Antibody Fv variants against an ArsR family transcriptional regulator

The target is a bacterial ArsR family transcriptional regulator: MTTLDVIGGKWKGVILYHLLDGKKRFNEFRRLYPGMTQFMLTLQLRELERDGIIHREVYKQVPPKVEYSLTDFGKTLEPVIVAMKEWGETYPLNQEEEEGTQPGEI

The starting Fv, with heavy (HC) and light (LC) chains each numbered sequentially: VH: QVQLVQSGAEVKKPGSSVKVSCKASGYTFTENWISWVRQAPGQGLEYLGIINYNSGGPNYNEKFKGRVTITADKSTSTAYMELSSLRSEDTAVYYCARLGVTLYTPYNFYYVWGQGTMVTVSS VL: DVVMTQSPLSLPVTLGQPASISCRSSQSLQDEDGTTDLYWFQQRPGQSPRRLIYKVSNRDSGVPDRFSGSGSGTDFTLKISRVEAEDVGVYYCMQEYYDHITFGQGTKLEIK

All structures and binding outcomes described here are computational predictions, and none has been measured.

Design 1. HC P58T replaces a CDR-H2 proline that has no lasting contact with the target. The mutation is predicted to stabilize the complex, and this design becomes the parent for the next comparison. The threonine makes no lasting contact either, but HC E31 gains a hydrogen bond to target Q44, LC D31 settles against target N27, and LC E32 forms a salt bridge with target R25. The effect is probably indirect: removing proline's backbone constraint may let the Fv seat differently.

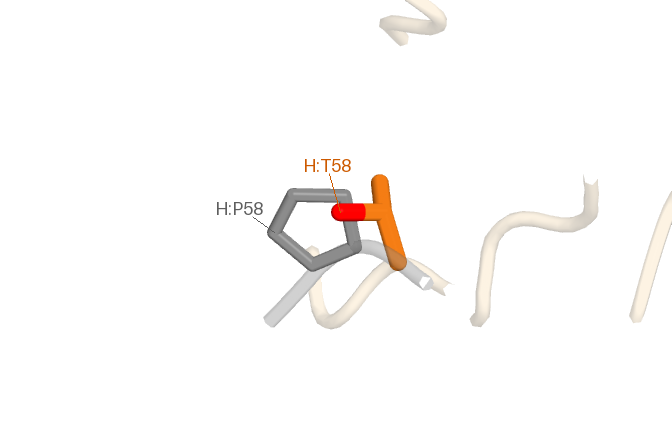
HC P58T, with the old side chain gray and the new one orange; target residues, blue in close-ups, are too distant to appear here. These views use one predicted model apiece and draw its polar contacts as dashes; the description keeps to bonds found in a majority of the models.

Design 2. HC I50W/LC Y97Q changes a CDR-H2 isoleucine resting on target F39 and L43, and a CDR-L3 tyrosine that grazes target Q38. The pair is predicted to destabilize the complex greatly, so the parent stays. No reliable binding pose emerges. Tryptophan may be too bulky for the space isoleucine fills, although its effect cannot be separated from the loss of the tyrosine.

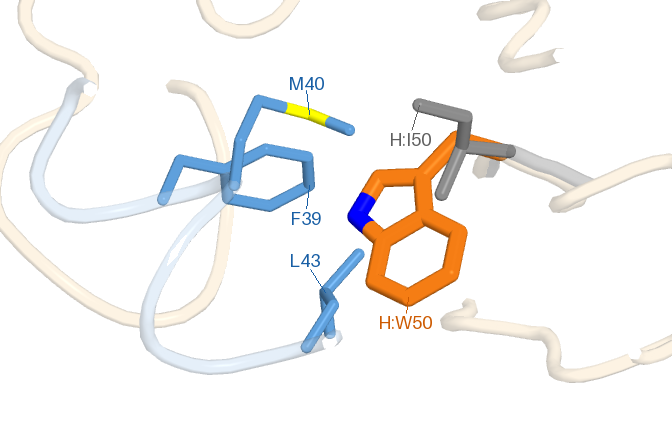
HC I50W, overlaid on the parent's pose, with target F39, M40 and L43.

Design 3. In LC T35I/H100P, the CDR-L1 threonine being replaced lightly touches target R30, and the CDR-L3 histidine brushes target F39. Together the mutations are predicted to stabilize the complex, and both pass into the new parent. In a shifted pose, LC I35 lies against target R30 and P34 and hydrogen-bonds to R30 through its own backbone, while LC P100 has no persistent contact. HC I50 now reaches target M40, HC N59 meets target F39, and LC E32 takes over from LC D31 in hydrogen-bonding to target N27. HC E31 loses its contacts with target G9 and Q44. Better nonpolar packing is a plausible reason, but neither mutation can be credited alone.

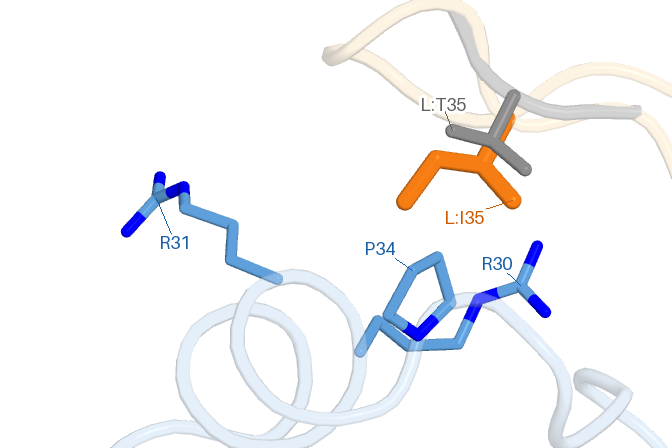
LC T35I, with the old binder overlaid on the new pose, beside target R30, R31 and P34.

Design 4. LC E96Y replaces a CDR-L3 glutamate that sits against target T37 and F39, hydrogen-bonding to both through its backbone and to T37 through its side chain. A large destabilization is predicted, and the mutation is dropped. The pose moves, and tyrosine keeps the backbone bonds and adds packing with target M40, but the side-chain bond to T37 disappears. The added surface apparently cannot make up for a well-placed polar group.

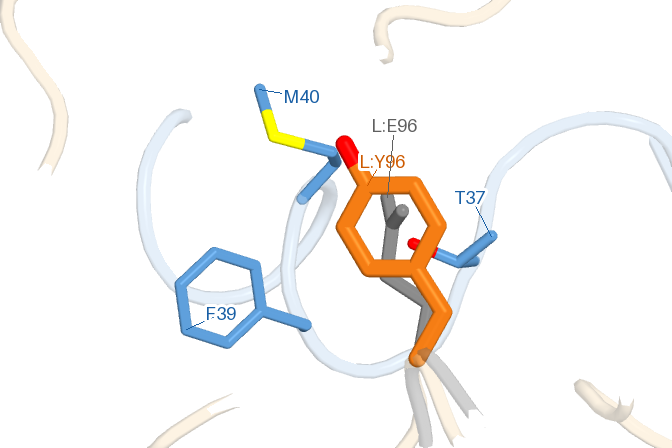
LC E96Y with target T37, F39 and M40.

Design 5. HC I50T/LC K55F alters the isoleucine that contacts target F39 and M40, along with a CDR-L2 lysine. That lysine hydrogen-bonds to the backbone of target P34 and rests on G35, close to the like charge of R30. The design is predicted to destabilize the complex severely and is set aside. With no dependable pose, the cause is uncertain. Any relief of charge repulsion may be outweighed by losing the lysine's hydrogen bond, the isoleucine's nonpolar surface, or both.

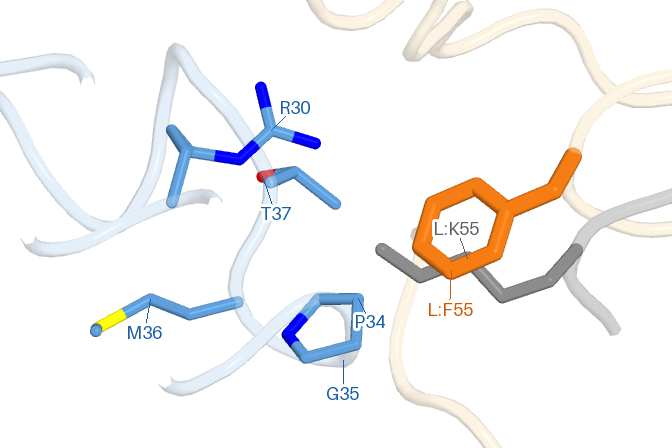
LC K55F with target R30 and the stretch from P34 to T37.

Design 6. HC V101L/LC D37F changes a CDR-H3 valine that skims target G35 and an aspartate in CDR-L1. The aspartate forms a salt bridge with target R30, lies against T37 and hydrogen-bonds to the backbone of Q38. The predicted complex is far less stable, and the parent is retained. The variant cannot be placed on the target with confidence. Phenylalanine can make neither of the aspartate's polar interactions, which makes it the likelier cause, though the leucine may contribute.

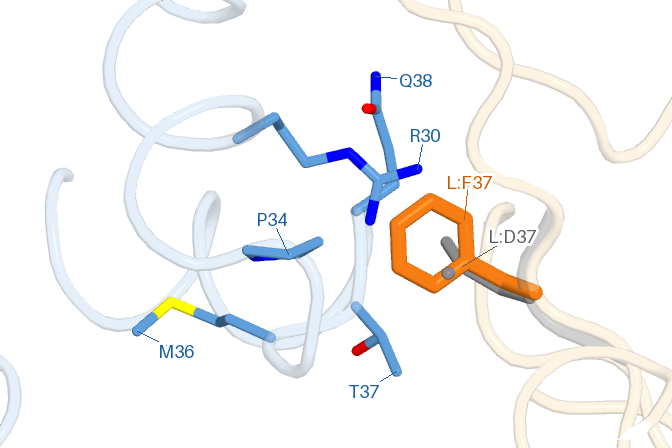
LC D37F, overlaid on the parent's pose, with target R30, P34, M36, T37 and Q38.

Design 7. HC Y104R/LC D99V replaces a CDR-H3 tyrosine with no regular target partner and a CDR-L3 aspartate that leans on target F39. The pair is predicted to destabilize the complex and is not kept. Arginine finds no partner and valine still meets target F39, but HC I50 loses target M40 and HC N59 loses target F39. Looser packing on this patch may explain the result, whichever mutation causes it.

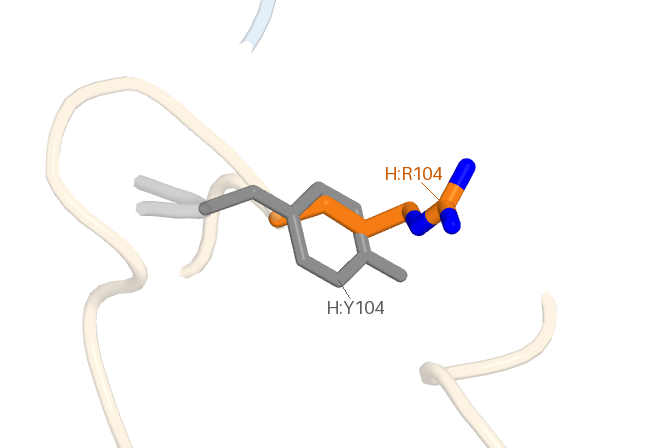
HC Y104R, with the old binder overlaid on the new pose and no target residue near enough to show.

Design 8. HC T30D/LC I35Q changes a CDR-H1 threonine lying against target K10 and the isoleucine beside target R30 and P34. Predicted stability is essentially unchanged, so the parent stands. The aspartate only grazes target G9 and K10. Glutamine keeps the contact with target P34 and hydrogen-bonds to the R30 backbone, while LC E32 gains a salt bridge with target R31. Both positions may tolerate polar residues, or opposing effects may cancel.

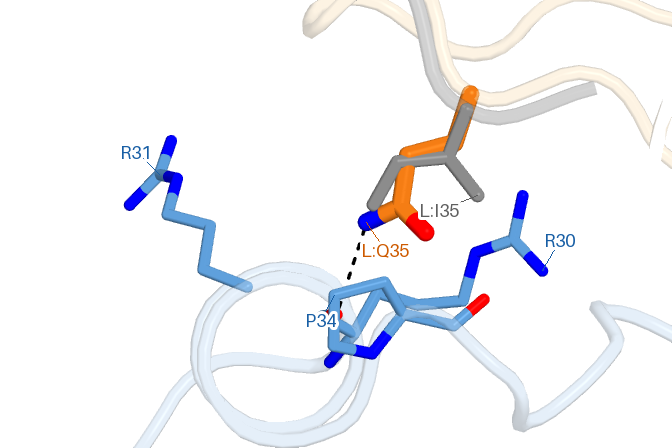
LC I35Q with target R30, R31 and P34.

Design 9. LC D99M changes only the aspartate next to target F39. It is predicted to destabilize the complex and is discarded. Methionine spreads across target F39, T42, L43 and R46, and HC I50 regains target L43, so the contacts do not explain the loss. Both designs with a nonpolar residue here fare worse, perhaps because a carboxylate better suits the neighborhood of target R46.

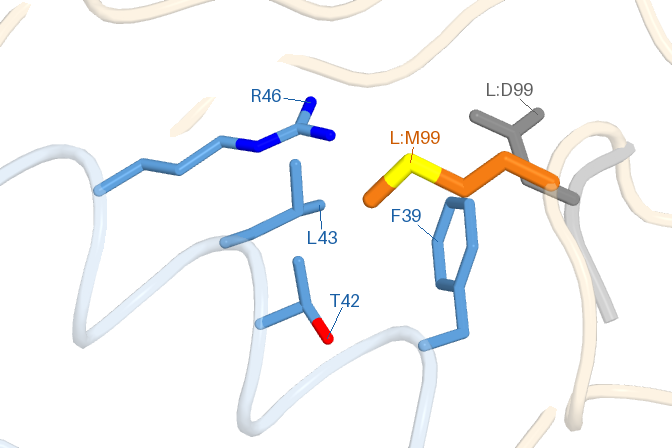
LC D99M with target F39, T42, L43 and R46.

Design 10. LC I101T puts a smaller, polar residue in place of a CDR-L3 isoleucine that contacts target F39. The prediction is a less stable complex, and isoleucine stays. Threonine makes no sustained contact and the pose shifts, so that HC I50 also loses target F39 and LC E96 loses a hydrogen bond to target T37. HC E31 gains bonds to the backbone of target K10 and W11, and HC F109 meets target G35, but these seem not to replace the packing around F39.

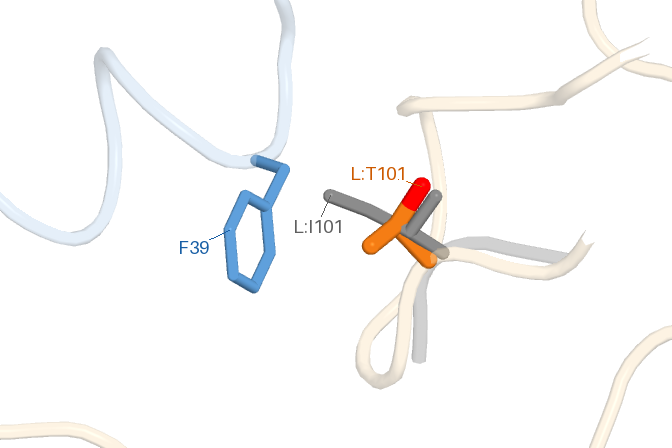
LC I101T with target F39.

Design 11. LC D31G removes a CDR-L1 carboxylate that forms a salt bridge with target R30. This is predicted to destabilize the complex, leaving the parent in place. Glycine has no persistent contact, LC D33 switches its salt bridge from target R31 to R30, and LC E32 loses its packing against target N27. The loop appears to compensate at one arginine at the expense of the other.

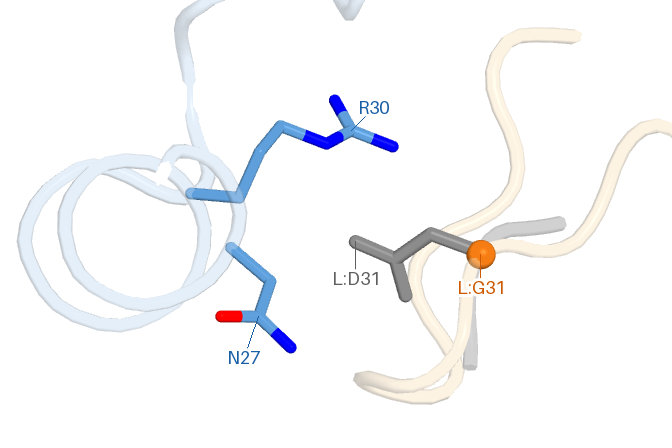
LC D31G with target N27 and R30.

Design 12. HC N54S shortens a CDR-H2 asparagine that hydrogen-bonds to the backbone of target L4. The mutation is predicted to be about neutral and is not carried forward. In a shifted pose, serine makes only glancing contact with target L4 and D5, suggesting that the original bond contributes little.

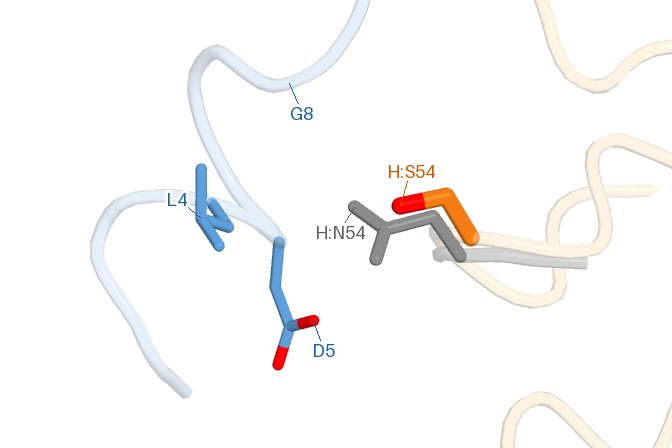
HC N54S with target L4, D5 and G8.

Design 13. HC T28L replaces a CDR-H1 threonine that has no consistent target contact. The complex is predicted to be about as stable as before, and the parent is kept. Although the pose moves, leucine also finds no partner, which probably explains the indifference.

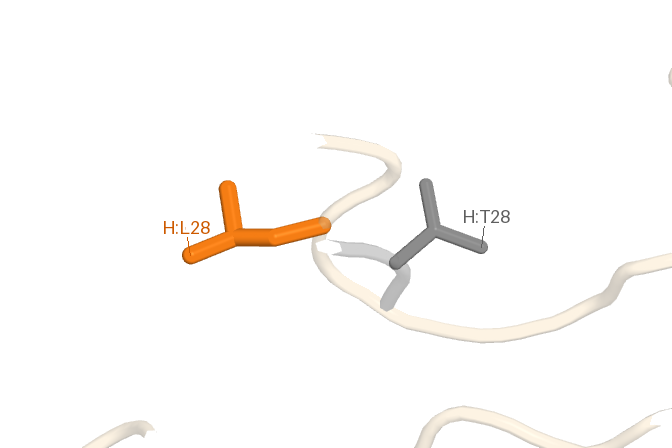
HC T28L, with the old binder overlaid on the new pose and no target residue within drawing range.

Design 14. HC P106T/LC D37Y changes a CDR-H3 proline without a lasting contact and the aspartate that engages target R30, T37 and Q38. The pair is predicted to destabilize the complex greatly and is dropped. No trustworthy pose results. As in design 6, an aromatic ring replaces the carboxylate, pointing to lost polar bonds or crowding, though neither design isolates this position.

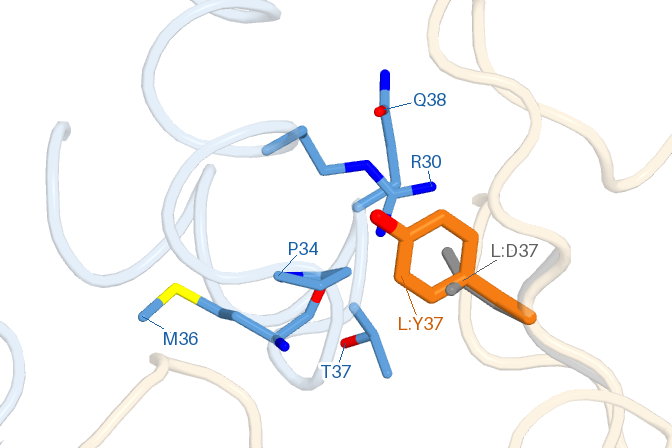
LC D37Y, overlaid on the parent's pose, with target R30, P34, M36, T37 and Q38.

Design 15. HC Y107D replaces a CDR-H3 tyrosine that just reaches target E105. No appreciable change in stability is predicted, and the parent remains. Aspartate brushes target G104 instead. Such marginal contact near the target's C-terminus probably matters little with either side chain.

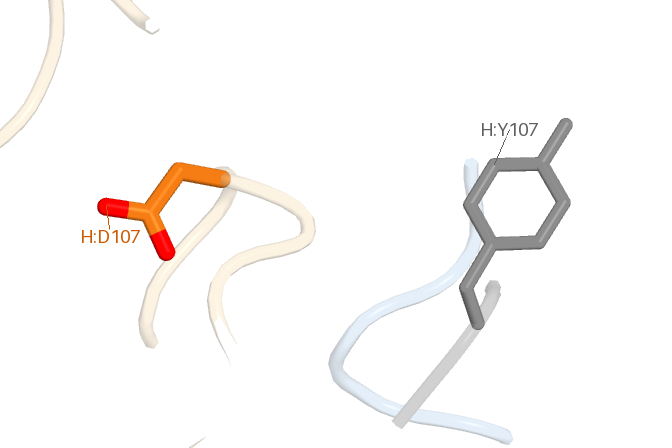
HC Y107D, with the old binder overlaid on the new pose and no target residue close enough to draw.

The best overall is design 3, which carries HC P58T and LC T35I/H100P and is predicted to form a far more stable complex than the starting Fv, with moderate confidence in the modelled interface. Its sequence is: VH: QVQLVQSGAEVKKPGSSVKVSCKASGYTFTENWISWVRQAPGQGLEYLGIINYNSGGTNYNEKFKGRVTITADKSTSTAYMELSSLRSEDTAVYYCARLGVTLYTPYNFYYVWGQGTMVTVSS VL: DVVMTQSPLSLPVTLGQPASISCRSSQSLQDEDGITDLYWFQQRPGQSPRRLIYKVSNRDSGVPDRFSGSGSGTDFTLKISRVEAEDVGVYYCMQEYYDPITFGQGTKLEIK

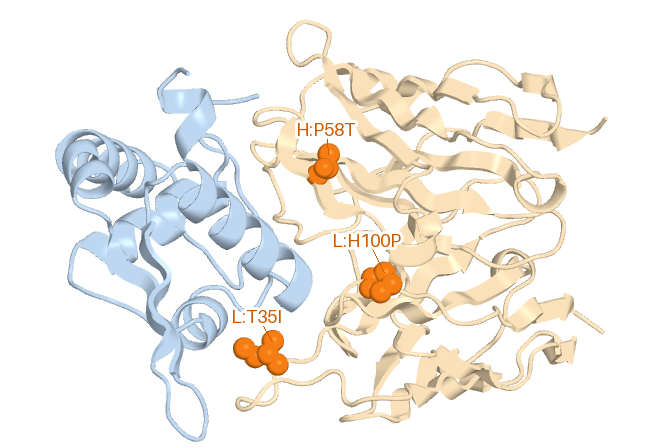
The whole final complex, with the target pale blue, the binder pale orange and the side chains that differ from the start as orange spheres.

The predictions favor a binder that combines an acidic loop with closely fitted nonpolar packing. Aspartates at LC 31 and 37 pair with target R30, and LC D33 pairs with target R31. LC E96 holds target T37 and the F39 backbone through hydrogen bonds. Medium-sized aliphatic side chains at HC 50 and LC 101 cover target F39, while HC W33, never varied here, lies across target M40, L43, Q44 and E47.

Around this core, the predictions favor threonine over proline at HC 58, LC I35 together with P100, and aspartate at LC 99. HC 28, 54 and 107 tolerate the substitutions tried. The predictions argue against removing the carboxylate at LC 31, or placing tyrosine at LC 96, methionine at LC 99 or threonine at LC 101. Aromatic residues at LC 37 and a much larger or more polar residue at HC 50 also look unfavorable, though that evidence comes only from paired mutations.